The target is the RNA-directed DNA polymerase of an St85 family retron from Enterobacterales. Its binding site is largely helical, with exposed hydrophobic side chains bordered by charged ones, and the binder is an 86-residue minibinder with four helices. All structures and outcomes here were computed, so they are predictions of binding rather than measurements.

Target sequence: RNTWVRIAEQINFGSMLSEASNAETHVHQTQRTIFPLNYGSYNSIDYNLIGNTGPTILASLIGVSPHLIAIMSMNPDKYYRSFKLNKKSGGHREILAPRKFMKVIQYWITDYFLFRLKIHSSCYSYRKGVSIKDNAINHLNNEFIANIDVIDFFGTINKDMVQKCLVKNKIDMKLATAITEIVTFKGFLPQGAPSSPQISNAILFDFDNKISEACYVIGCVYTRYADDITISGSNRNNVITMVKSAMQLLNESGFSVNDKKTRISSKNSRQIVTGILVNDVIRPTRKYRKRVRAAFDHALKDNDHSKETIYKLSGHLNYLKSFQQYGYEVNTIQYELILKYLKRKKILIKI

Starting binder: DEEDEEIIRYFQQSQLFEPDLKKDREKLKKTIKELVEKGKIKLAIRITEETAEVFEDLGESGEGPANFYKAFAKLLKKEIKKKAKQ

In the starting model, binder helices 2 and 4 lay along the target's F13, M16, L17 and A20, while helix 1 reached its F101, V104 and W108. Each variant was made from the best design so far, and every substitution refers to the binder.

## Variant 1: positions 10 and 41

Following Y10→K + I41→P, the binder was predicted to hold the target far more tightly. Y10 had no stable partner, whereas K10 formed a salt bridge with target D111. Proline, like isoleucine, rested against target W4. The binder shifted, bringing its R9 and Q13 to D111 too and giving up salt bridges to target K100 and K307. Positive charge near D111 plausibly helped, though neither substitution was tested alone. Both were carried forward.

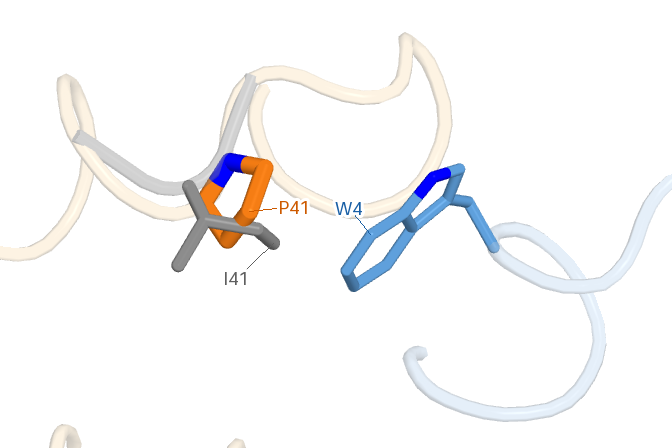
I41→P beside target W4, with the old binder laid onto the new pose, the old side chain gray, the new one orange and the target residue blue. These views use one predicted model apiece and draw its polar contacts as dashes; the discussion ignores those that don't recur across predictions.

## Variant 2: positions 9 and 29

Versus the best design so far, R9→Y + K29→Y was probably a much weaker binder, and was dropped. Y9 still met target Y107 but replaced the salt bridge to target D111 with a hydrogen bond. Y29 touched target F13, as lysine had. Elsewhere, binder F17 lost target V104. These modest changes do not readily explain so large a decline.

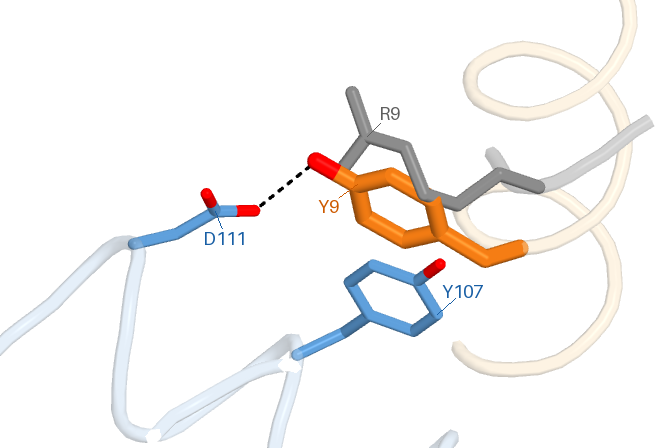
R9→Y with target Y107 and D111.

## Variant 3: positions 55 and 75

On this prediction, F55→D + L75→M would make binding much weaker. F55 had grazed target R32, and L75 had lain against target M16 and E19. The variant could not be placed reliably and was set aside. A charge in place of phenylalanine may have disturbed the binder's own packing.

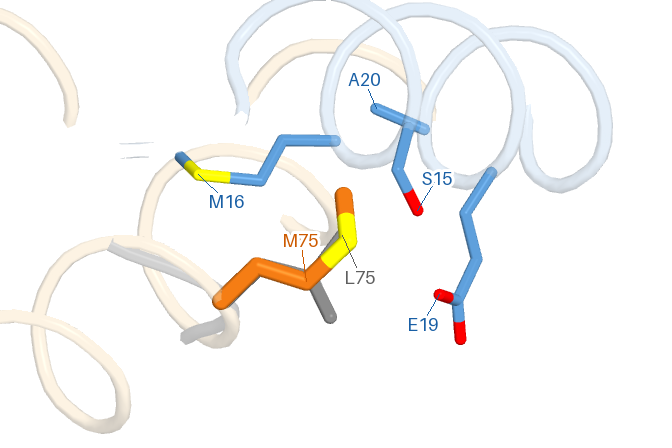
L75→M laid onto the earlier pose, near target M16, E19 and A20.

## Variant 4: positions 21 and 24

Introducing L21→P + D24→R increased predicted affinity, and both were kept. Neither original residue had engaged the target steadily. Now R24 lay against target F35 and P21 brushed target Y39, while binder P19 also reached F35. Arginine's flat end suits an aromatic face, and proline often fits the start of a helix, so either could have contributed. The gain came despite binder R9 losing its salt bridge to target D111.

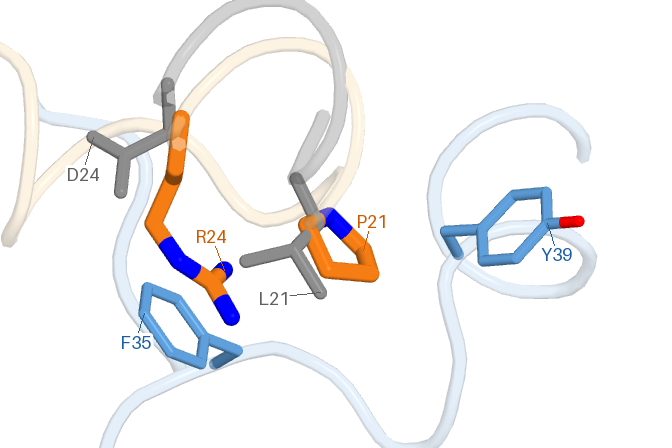
L21→P + D24→R with target F35 and Y39.

## Variant 5: positions 29 and 76

The computed effect of K29→Y + L76→F on binding was a reduction, so neither was retained. Y29 stayed on target F13, and F76 added F13 to leucine's contact with target M16. Binder F72, however, lost F13, suggesting that the new rings displaced existing packing.

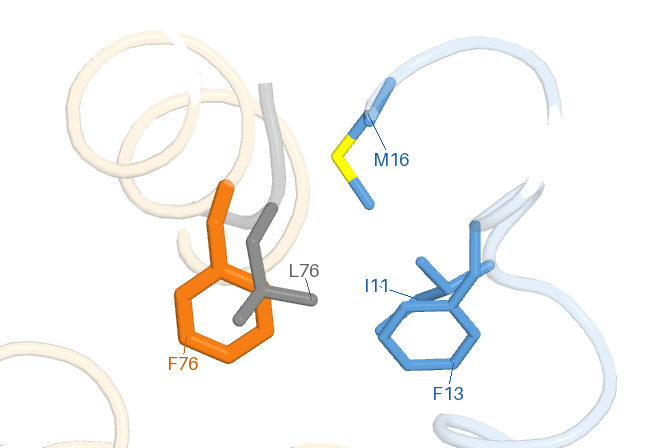
L76→F with target I11, F13 and M16.

## Variant 6: positions 19, 25 and 61

Following P19→L + R25→Y + S61→T, the binder was expected to bind less tightly, and the set was discarded. L19 kept target F35 but lost Y42. T61 touched target T33 and I34 without serine's hydrogen bond to T33. Y25 preserved contact with target L17 but forfeited arginine's hydrogen bond to target S21 and salt bridge to E24. The missing polar interactions may account for the decline.

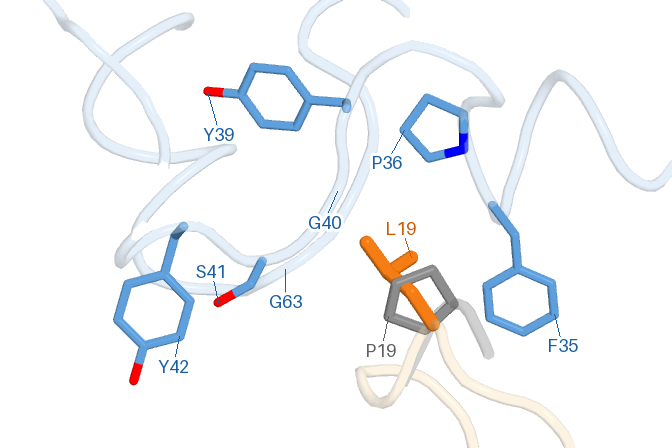
P19→L with target residues including F35, Y39 and Y42.

## Variant 7: positions 75 and 79

Against the best design so far, L75→F + E79→W was modelled as a far weaker binder and went no further. L75 had covered target M16 and E19, while E79 had met target I11, M16 and the backbone of N12. The pose moved, and neither aromatic replacement found a lasting contact. Together they may have been too bulky for this face of helix 4.

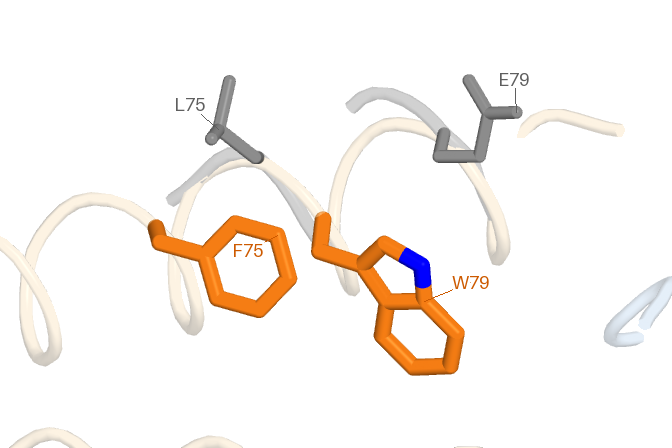
L75→F + E79→W, with the old binder laid onto the new pose and no target residue near enough to draw.

## Variant 8: positions 13, 41 and 72

By this prediction, Q13→W + P41→Y + F72→Y would strengthen binding, and all three were carried forward. Where Q13 had touched only target W108, W13 spread across Y107, W108, D111 and Y112 and hydrogen-bonded to the target backbone at V104. Y41 remained on target W4, and Y72 kept target M16, L17 and A20 but left F13. Tryptophan's broad ring and NH donor offer the likeliest explanation, although its contribution was not isolated.

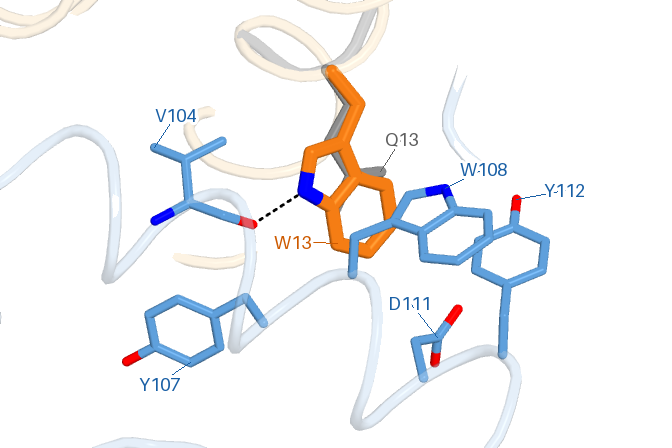
Q13→W with target V104, Y107, W108, D111 and Y112.

## Variant 9: positions 18 and 72

Introducing E18→P + Y72→L sharply decreased predicted affinity, and neither was kept. P18 lost glutamate's glancing contact with target F35, while L72 still reached target M16, L17 and A20. Further off, binder R25 lost target L17 and S21, and binder D57 lost its salt bridge to target R99. A stiffer loop or the missing ring may have loosened the surrounding fit.

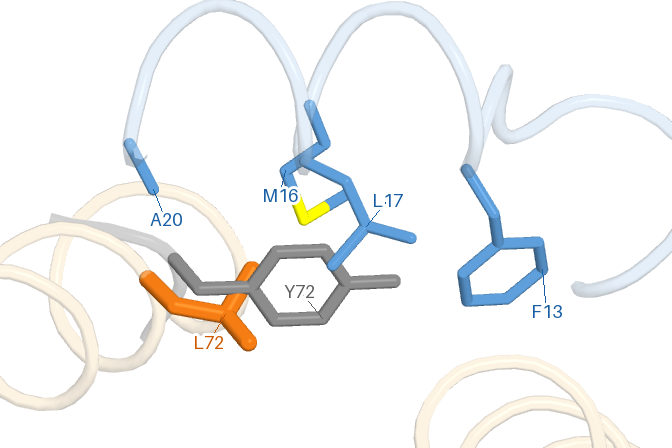
Y72→L with target F13, M16, L17 and A20.

## Variant 10: positions 12, 75 and 86

The modelled effect of Q12→I + L75→A + Q86→R was reduced binding, so the best design so far stood. I12 sat more firmly on target V104. R86 hydrogen-bonded to target Q10 but brought its positive charge near target R6. A75 retained target M16 while losing E19 and A20. Lost packing and charge repulsion could each have outweighed the gains.

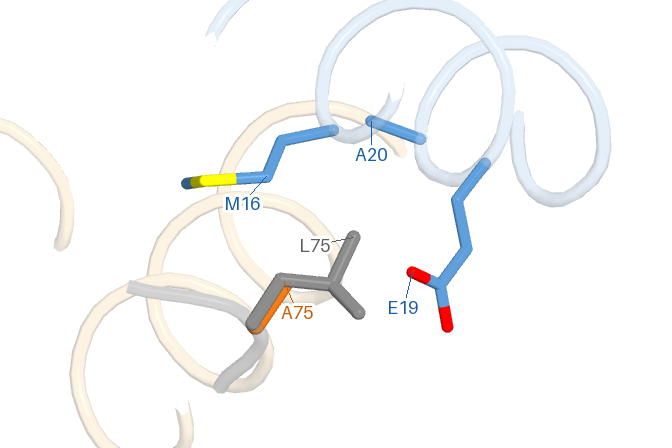
L75→A with target M16, E19 and A20.

## Variant 11: positions 53 and 79

Following E53→D + E79→M, the binder was predicted to bind about as tightly as the best design so far, which stayed in place. The shorter D53 preserved the salt bridge to target K100, and M79 met target I11 as glutamate had. Each replacement apparently did its predecessor's job.

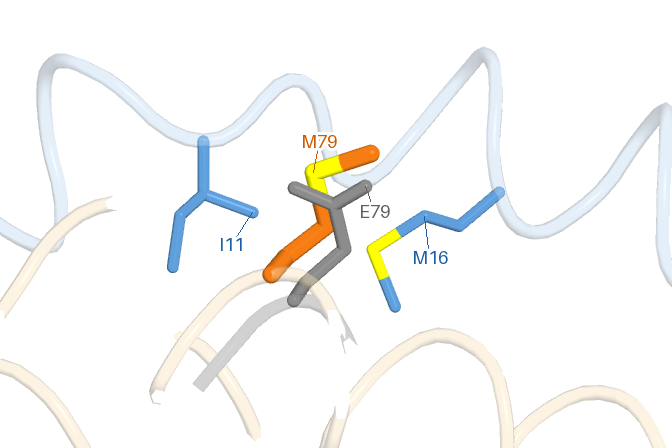
E79→M with target I11 and M16.

## Variant 12: positions 17, 42 and 60

Versus the best design so far, F17→Y + K42→S + E60→G was predicted to be a much weaker binder, and was rejected. Its placement was too uncertain to give contacts. K42 and E60 had made little or no target contact, but F17 had nestled among target I62, V64, V104, I105 and W108. Burying a hydroxyl in that hydrophobic pocket is a plausible, unproven cause.

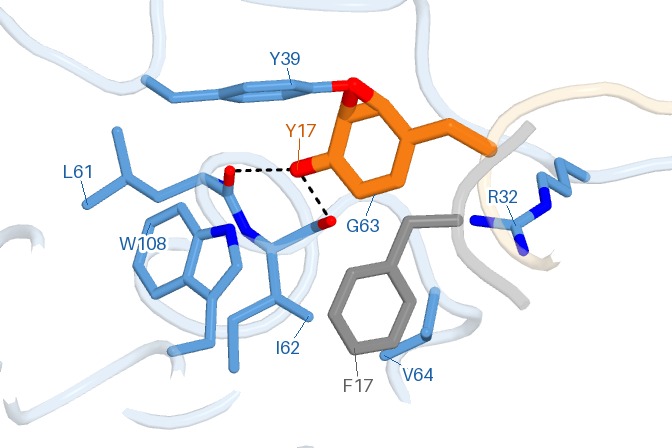
F17→Y with target residues including I62, V64 and W108.

## Variant 13: positions 9 and 61

On this prediction, R9→F + S61→V would weaken binding greatly, so neither was adopted. F9 added target V104 to the existing Y107 contact, and V61 kept the backbone hydrogen bond to target T30 while adding T33 and I34. Yet binder W13 lost target Y107, D111 and its hydrogen bond to V104. F9, a helical turn away, may have crowded the tryptophan.

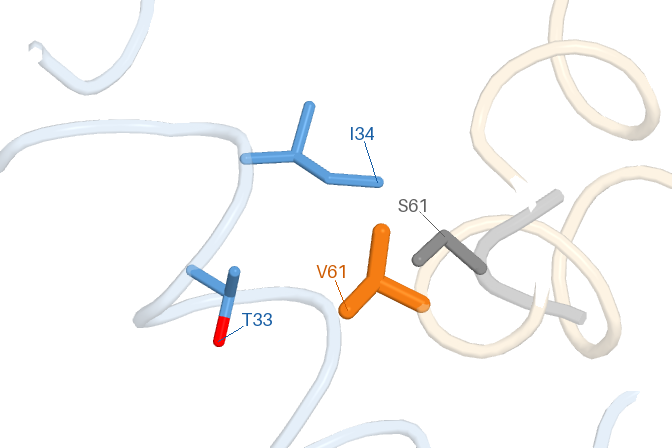
S61→V with target T33 and I34.

## Variant 14: positions 1, 25 and 39

Introducing D1→P + R25→D + G39→S greatly lowered computed affinity, and the variant was dropped. Positions 1 and 39 had at most marginal contacts before and after. D25 lost all of arginine's interactions with target L17, S21 and E24, and the binder shifted. A short acidic side chain probably could not span that patch and may have been repelled by E24.

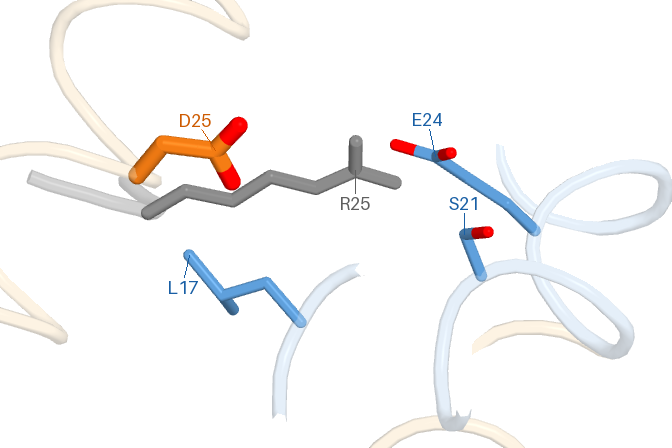
R25→D with target L17, S21 and E24.

## Variant 15: positions 32, 71 and 79

The predicted effect of I32→V + A71→G + E79→D on binding was a large reduction, and none was kept. The original residues had touched target F13, A20 and I11, respectively, but the variant had no dependable pose. All three side chains became shorter and less favorable to a helix, so both packing and fold may have suffered.

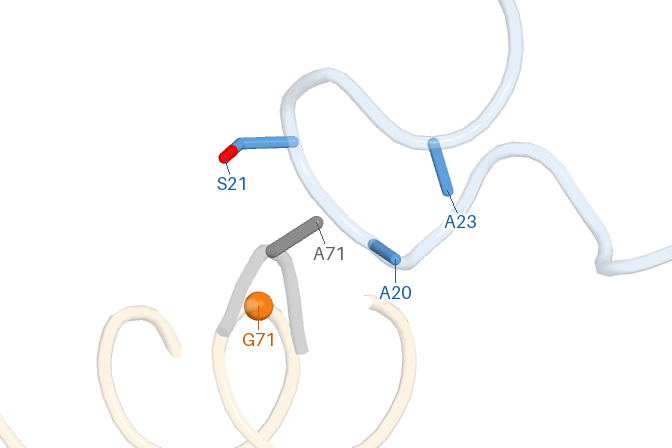
A71→G with target A20, S21 and A23.

## The resulting design

Variant 8 was the best overall, with predicted binding far better than the start and a confidently modelled interface. Relative to the starting binder, it carried Y10→K + Q13→W + L21→P + D24→R + I41→Y + F72→Y.

Final binder: DEEDEEIIRKFQWSQLFEPDPKKRREKLKKTIKELVEKGKYKLAIRITEETAEVFEDLGESGEGPANFYKAYAKLLKKEIKKKAKQ

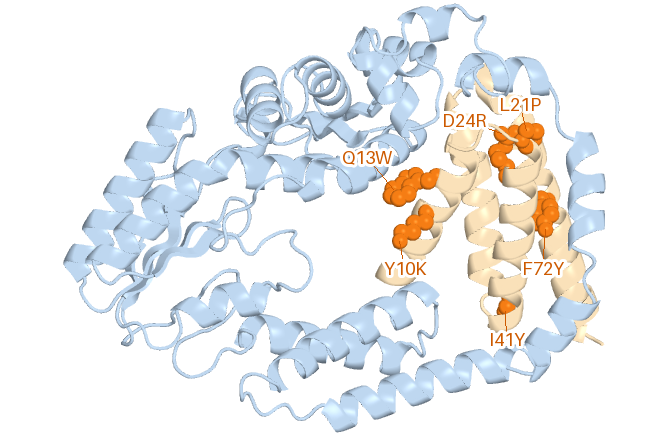
The final complex, with the target pale blue, the binder pale orange and side chains that differ from the start as orange spheres.

## What the predictions favor

Because substitutions came in groups, preferences at single positions remain inferences. On binder helix 1, the predictions favored tryptophan at 13 against target Y107, W108 and Y112, with arginine nearby at 9, and phenylalanine at 17 in the target's I62 and V64 pocket. On helix 2, they favored arginine at 24 against target F35, and at 25 spanning target L17, S21 and E24.

On helix 3, acidic residues at 53 and 57 complemented target K100 and R99, with either acid tolerated at 53. On helix 4, an aromatic ring at 72, alanine at 71 and leucine at 75 suited the target surface around M16 and A20, while 79 accepted glutamate or methionine.

The variants predicted to bind more weakly suggest what to avoid: aromatics at binder positions 9 and 29, a hydroxyl at 17, acids at 25 and 55, β-branched residues at 61, glycine at 71 and replacement of L75. Above all, the predictions favored side chains that fitted their own patch of the target while leaving the main contacts of their neighbors intact.